# Editing a minibinder against RlpA

The target is the probable endolytic peptidoglycan transglycosylase RlpA from unclassified Bacteroidota.

Target sequence: MHAQESVVDSVWKPVYCDTGYASFYANKFEGRRTANGERYRKKYFTAAHKTLPFGTFLKVTNPKNYKWVIVRVNDRGPHHKKRIIDLSFKAAKHLGIMRSSGIAKVYIEEVPKISPQQKE

Starting binder: MKKKKSKKREKAIEKYFDERIEQLEEIKEQADSPSITLMLDILKILRKYYKNPSKVAKKIKEFAVKNGYDKENVKYVLRVVLRGLIRLLAELEQ

Co-folded model of the target and the binder:
């Protein structure tokens, strides 16, 4: 059984979600170009993801403290098998994952795309 | 004593919303989308009226109608935003 066969209405189901390990960019990456052509800035809320389109917004949740942040995908990676996302320094700081290892388990979900419904 | 617990709870709620609003305003300045705007606007309504749940419900319904948002999208965003708050408040009571 594919997960799609349990699908409910598209409005209530996130397009993408995952659970796995996050880390964050080291300071030395400040100013280096990301895969989408931007420069990495530690002060922005951005992330690297293996496959999601650039510009995708993700809600990243730390299940230990229930903090969450929104990040925009602007880079590719991580290339490590167990990591699912690399966060900007600011996103990691706000998420509360700056502890000793620099790696933490997170839940990520795609922020649904919506259109204003101006027609009644 | 009761007033002290209520004030601690209110400060935690306000801090939760204030921090998320700040984050989303920064994200909106860098790259906006209708989803980010919706989340931010809902957070602001919650922050302003959280002490009066019936008024929150009224203001969210008025907001959705005024802006033509599908109520199911609004409910989804509410669930997403409130999930973390509910768990934070539960931990304060332990």
């Amino acid at each position: 059984m594919h997960a799609q066969e349990s699908v409910v209405d598209s409005v209530w189901k996130p397009v993408y979600c995952d659970t796995g390990y996050a880390s964050f960019y080291a300071n030395k990456f400040e100013g280096r170009r990301t895969a989408n052509g931007e420069r990495y800035r530690k002060k922005y809320f951005t992330a690297a993801h293996k496959t999601l389109p650039f510009g995708t917004f993700l809600k990243v949740t730390n299940p230990k403290n229930y903090k969450w942040v929104i990040v925009r995908v602007n880079d590719r990676g991580p290339h490590h098998k167990k990591r699912i996302i690399d966060l900007s320094f600011k996103a990691a700081k706000h998420l509360g994952i700056m502890r000793s290892s620099g790696i933490a388990k997170v839940y990520i979900e795609e922020v649904p795309k919506i259109s204003p419904q101006q027609k009644e | 004593m009761k007033k002290k617990k209520s004030k601690k709870r209110e400060k935690a709620i306000e801090k939760y919303f204030d921090e998320r609003i700040e984050q989303l305003e920064e994200i909106k300045e860098q790259a906006d989308s209708p989803s980010i705007t919706l989340m931010l606007d809902i957070l602001k309504i919650l922050r302003k009226y959280y002490k009066n749940p019936s008024k929150v419900a009224k203001k969210i319904k008025e907001f959705a109608v005024k802006n033509g948002y599908d109520k199911e999208n609004v409910k989804y965003v509410l669930r997403v935003v409130l999930r973390g708050l509910i768990r934070l408040l539960a931990e304060l009571e332990q």

Every structure and binding outcome here is a computed prediction, not a measurement.

## Helices 1 and 4

Problem: Say we engineer Leu24→Ala/Gly84→Arg into the starting binder, our first parent sequence. In helix 1, Leu24 rests on target Ile70; in helix 4, Gly84 grazes target Tyr66. Gain, loss, or no real change?

Solution: A large predicted loss, so the parent sequence stays. Ala24 has no lasting contact, while Arg84 meets target Tyr66 and Trp68. Lost hydrophobic packing or crowding by arginine could be responsible.

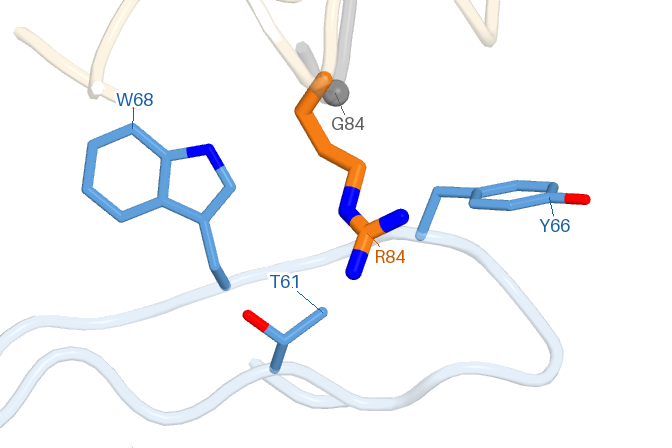
Gly84→Arg beside target Tyr66 and Trp68, with the old side chain gray, the new orange and target residues blue. The close-ups each come from a single predicted structure, whose polar contacts are dashed; only those that persist from model to model count as bonds in the text.

Problem: Binder Tyr16, in helix 1, hydrogen-bonds to target Trp68, and Arg87, in helix 4, lies against target Tyr66. Would ordering Tyr16→Phe/Arg87→Lys give you a better binder?

Solution: No, the prediction is a roughly equivalent binder, and neither edit is kept. Phe16 only brushes the tryptophan, while Lys87 retains its contact. The hydrogen bond seems dispensable.

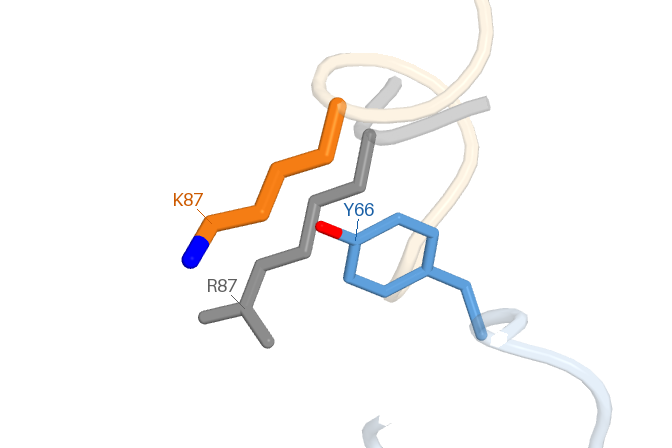
Arg87→Lys next to target Tyr66.

Problem: Near the end of helix 4, binder Leu88 skims target Tyr66 and Glu91 leans on it. Is the Leu88→Pro/Glu91→Arg variant tighter or looser?

Solution: Neither; predicted affinity about matches the parent sequence, which stays. Pro88 loses its contact, but Arg91 still meets the tyrosine. Proline may be tolerated because little helix follows it.

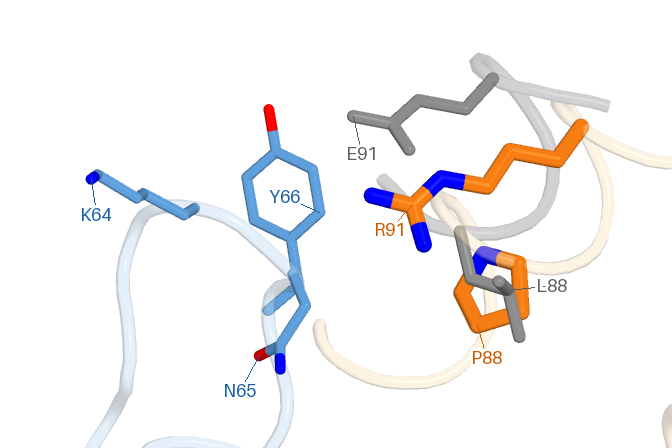
Leu88→Pro/Glu91→Arg near target Lys64, Asn65 and Tyr66.

Problem: Imagine a variant differing only by Gln23→Lys/Ser33→Thr. Binder Gln23, in helix 1, sits against target Phe45 and Val69, and Ser33, in the following loop, against target Phe57. How would affinity compare?

Solution: Predicted affinity is far lower, and the variant is dropped. No reliable bound arrangement emerges, so contacts cannot explain why. Placing a charge among hydrophobic residues is one possible cause.

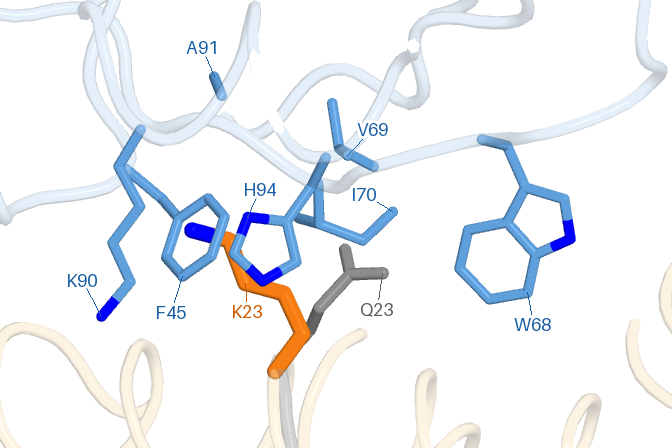
Gln23→Lys laid onto the parent's pose, near target Phe45, Val69 and Lys90.

Problem: Binder Gln30, in helix 1, touches target Tyr44, and Glu72, in helix 4, just reaches target Val11. Could Gln30→Glu/Glu72→Lys cost some grip?

Solution: No, the modelled grip stays about as before, and the edits are left behind. Glu30 keeps its contact and forms a salt bridge with target Arg72, while Lys72's backbone hydrogen-bonds to target Trp12. These polar contacts may only repay the cost of displacing water.

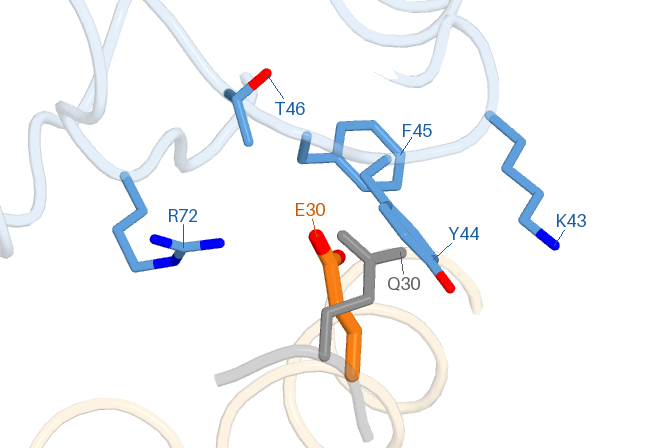
Gln30→Glu with target Tyr44 and Arg72.

Problem: In helix 1, binder Glu26 touches target Phe45 and pairs with target Lys90, while Ile27 nestles among target Phe45, Phe57 and Ile70. If you try Glu26→Gln/Ile27→Asp, what would you anticipate?

Solution: A steep predicted decline, so the parent sequence stays. The variant cannot be placed on the target with confidence. Aspartate probably suits this hydrophobic patch poorly, though removing Glu26's charge may contribute.

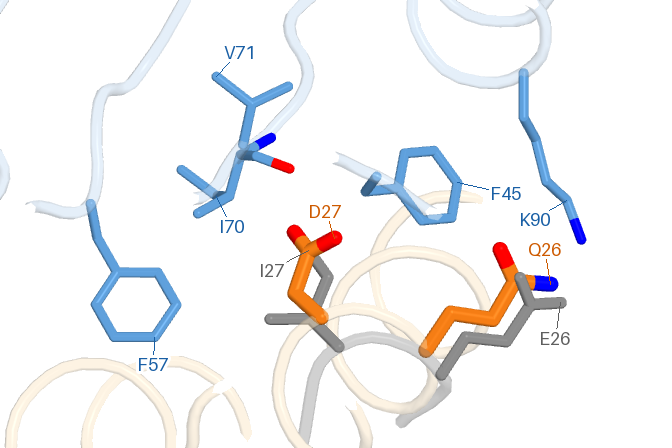
Glu26→Gln/Ile27→Asp laid onto the parent's pose, near target Phe45, Phe57, Ile70 and Lys90.

## Helix 2, the loops and their neighbours

Problem: Say we introduce Leu24→Met/Ser35→Gly. Binder Leu24 contacts target Ile70, and Ser35, in helix 2, hydrogen-bonds to the target backbone at Pro112 and Ile114. Gain, loss, or no real change?

Solution: A predicted loss, and the variant is dropped. Met24 still reaches the isoleucine, but Gly35 merely grazes target Ile114. The missing serine hydrogen bonds are the likelier cause.

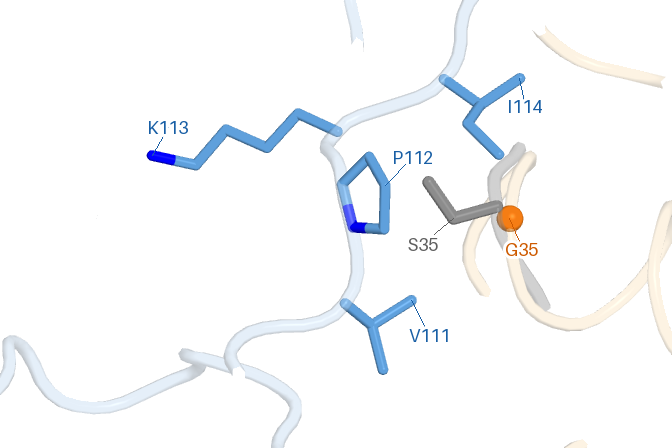
Ser35→Gly beside target Pro112 and Ile114.

Problem: Binder loop residue Ala31 touches target Arg72, and Tyr76, in helix 4, lies on target Trp12. Would Ala31→Ile/Tyr76→Phe give you a better binder?

Solution: No, it is predicted to be worse and is not kept. Ile31 adds a contact with target Phe57, while Phe76 leaves the tryptophan for target Val15 and Pro14's distant neighbour in sequence, target Pro112. The hydroxyl may help position the ring, or isoleucine may strain the loop.

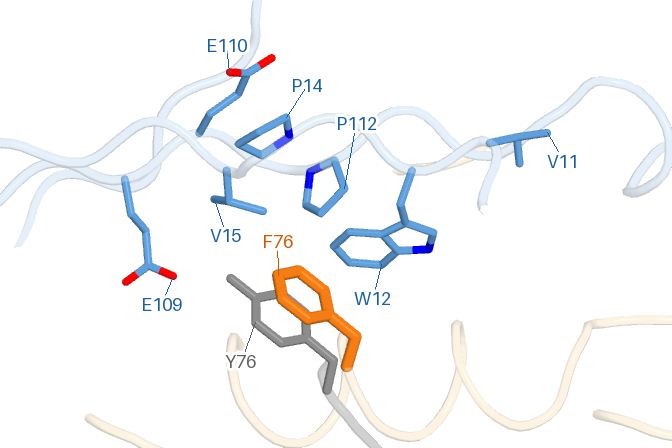
Tyr76→Phe among target Trp12, Val15 and Pro112.

Problem: In helix 4, binder Arg79 brushes target Trp12 and Arg87 rests on target Tyr66. Is the Arg79→Tyr/Arg87→Gln variant tighter or looser?

Solution: Tighter by prediction, and it becomes the parent sequence. Tyr79 has no stable contact and Gln87 still meets target Tyr66, so the contacts do not explain the gain. Less positive charge near a lysine-rich target might help.

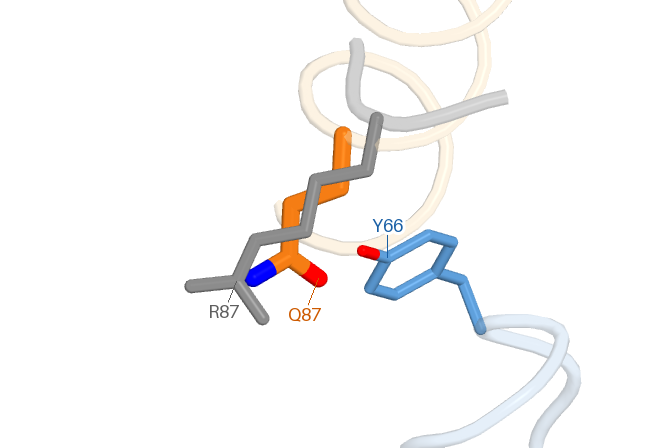
Arg87→Gln next to target Tyr66.

Problem: Imagine making Leu24→Asn/Asn67→Phe. Binder Leu24 sits on target Ile70, and Asn67, in helix 3, skims target Pro116. How would affinity compare?

Solution: Computed affinity is much lower, so the parent sequence stands. Neither new residue holds a contact, and binder Gln23 loses a hydrogen bond to the target backbone. Together with the alanine variant, this suggests position 24 needs hydrophobic bulk.

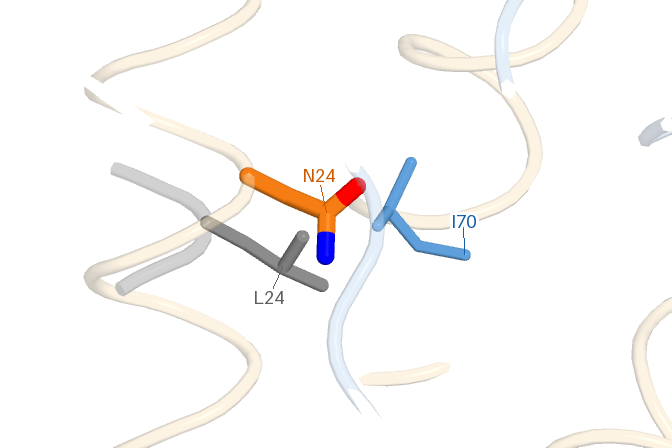
Leu24→Asn beside target Ile70.

Problem: Binder Gln30 leans on target Tyr44, and Leu43, in helix 2, lightly touches target Trp68. Could Gln30→Asn/Leu43→Gln cost some grip?

Solution: Yes, the modelled grip loosens greatly, and both edits are dropped. The shorter Asn30 hardly reaches the tyrosine, while Gln43 still grazes the tryptophan. Lost reach may matter, or a polar residue at 43 may unsettle the binder's fold.

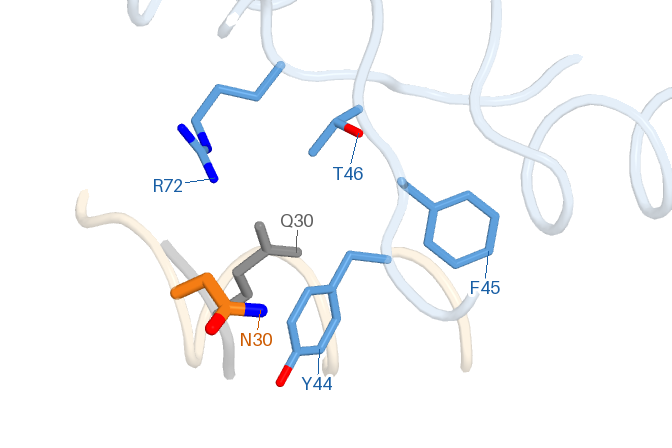
Gln30→Asn near target Tyr44 and Phe45.

Problem: Binder Ile36, in helix 2, presses on target Phe57, and loop residue Gly68 brushes target Pro116. What would you anticipate from Ile36→Arg/Gly68→Ala?

Solution: A large predicted decline, leaving the parent sequence unchanged. The modelled complex is too uncertain to read. A long, charged residue plausibly disrupts the hydrophobic contact, although the loop may also need glycine's flexibility.

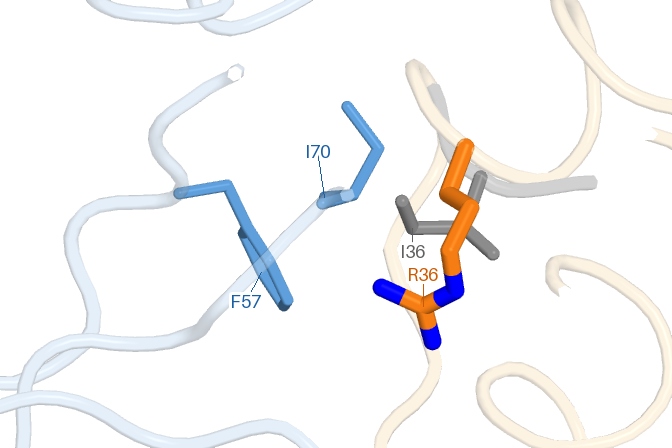
Ile36→Arg with target Phe57 and Ile70.

## Across the target's strands

Problem: Say we engineer Val80→Phe/Val81→Leu into helix 4. Binder Val80 meets target Lys59 through packing and a backbone hydrogen bond, and Val81 touches target Trp68. Gain, loss, or no real change?

Solution: A predicted gain, and both edits are carried forward. Both positions keep their contacts, and Phe80 also reaches target Glu109, Val111 and Pro112. The ring probably covers surface that valine cannot, though Leu81 may share the credit.

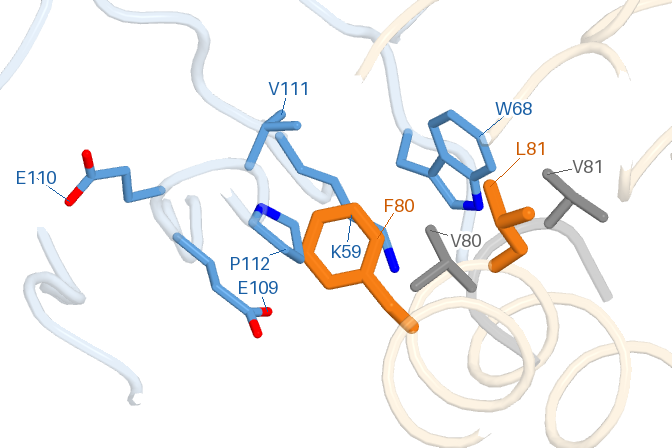
Val80→Phe/Val81→Leu among target Lys59, Trp68, Glu109, Val111 and Pro112.

Problem: Binder Ile36 rests on target Phe57, and Phe80 now spans target Lys59, Glu109, Val111 and Pro112. Would ordering Ile36→Leu/Phe80→Tyr give you a better binder?

Solution: No, a worse one is predicted, so the parent sequence stays. Leu36 retains its contact, but Tyr80 loses target Val111, and binder Asn73 and Tyr76 lose hydrogen bonds to the target. Accommodating the hydroxyl may shift helix 4.

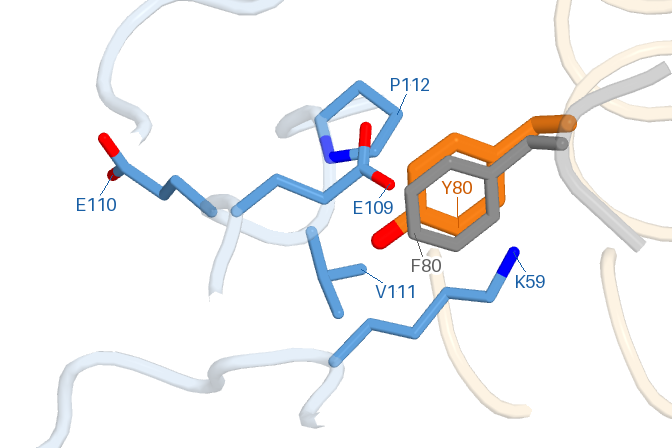
Phe80→Tyr near target Lys59, Glu109 and Val111.

Problem: In helix 1, binder Arg20 lies on target Trp68 and hydrogen-bonds to its backbone, while Ile27 contacts target Phe45, Phe57 and Ile70. Is the Arg20→Asn/Ile27→Phe variant tighter or looser?

Solution: It is predicted to be tighter and becomes the parent sequence. Asn20 keeps the packing without the hydrogen bond, and Phe27 adds target Val71 and Arg72 to the old contacts. Fuller coverage of this patch is a likely reason, but neither edit is tested alone.

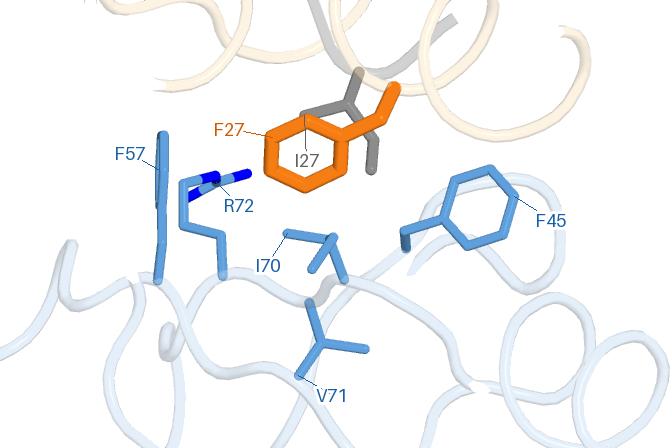
Ile27→Phe among target Phe45, Phe57, Ile70, Val71 and Arg72.

Problem: Imagine making Gln23→Leu/Phe27→Tyr. Binder Gln23 hydrogen-bonds to target His94 and the target backbone at Trp68 and Ile70, while Phe27 covers the patch just described. How would affinity compare?

Solution: Expected affinity is lower, and the variant is dropped. Leu23 stays in contact but cannot make those hydrogen bonds, and Tyr27 loses target Val71 and Arg72. Either loss could account for the result.

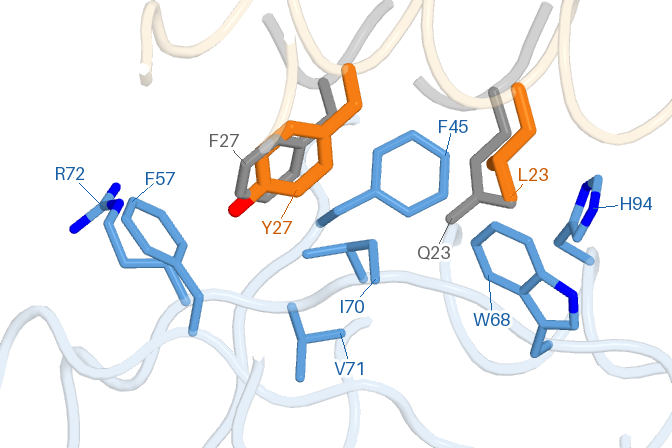
Gln23→Leu/Phe27→Tyr near target Phe45, Trp68, Ile70 and His94.

Problem: Binder Leu24 now touches target Trp68 and Ile70, while Glu26 meets target Phe45 and forms a salt bridge with target Lys90. Could Leu24→Ile/Glu26→Lys cost some grip?

Solution: No, the predicted grip is about the same, and the parent sequence is retained. Ile24 preserves both contacts, while Lys26 gives up the salt bridge and only skims the phenylalanine. That charge pair appears to add little.

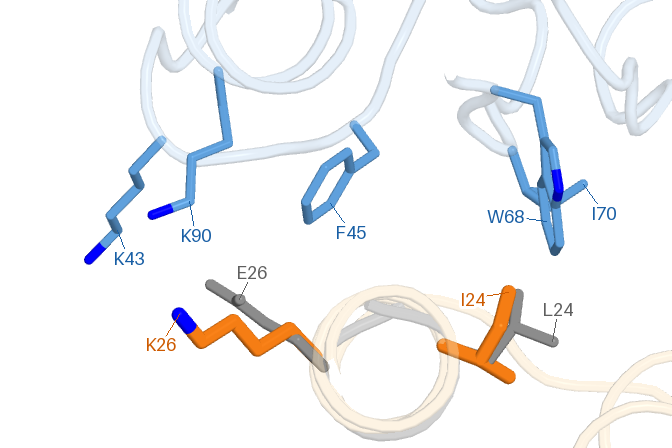
Leu24→Ile/Glu26→Lys with target Phe45, Trp68, Ile70 and Lys90.

## The whole interface

The best design carries Arg20→Asn/Ile27→Phe/Arg79→Tyr/Val80→Phe/Val81→Leu/Arg87→Gln. It is predicted to bind far better than the start, with a confidently modelled interface.

Final binder: MKKKKSKKREKAIEKYFDENIEQLEEFKEQADSPSITLMLDILKILRKYYKNPSKVAKKIKEFAVKNGYDKENVKYVLYFLLRGLIQLLAELEQ

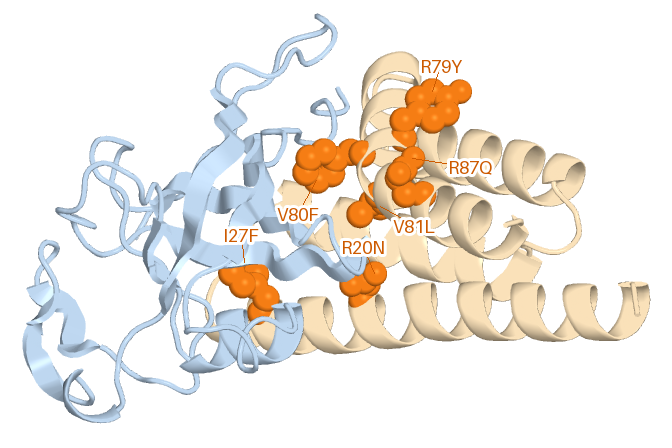
The final complex, with the target pale blue, the binder pale orange and side chains that differ from the start as orange spheres.

Because the edits come in pairs, preferences at single positions are inferences. The predictions favor phenylalanine at binder position 27, against target Phe45, Phe57 and Ile70, and at binder position 80, against target Lys59, Val111 and Pro112. Around these, they favor leucine or isoleucine at binder position 24, isoleucine at 36 and leucine at 81.

Among polar binder residues, they favor Gln23 and Ser35, which hydrogen-bond to the target backbone, along with Tyr76 and a side chain of glutamine's length at 30. Binder positions 26, 72 and 91 seem to tolerate charge reversal. The predictions argue against charges at binder positions 23, 27 and 36, small or polar residues at 24, and tyrosine in place of either phenylalanine.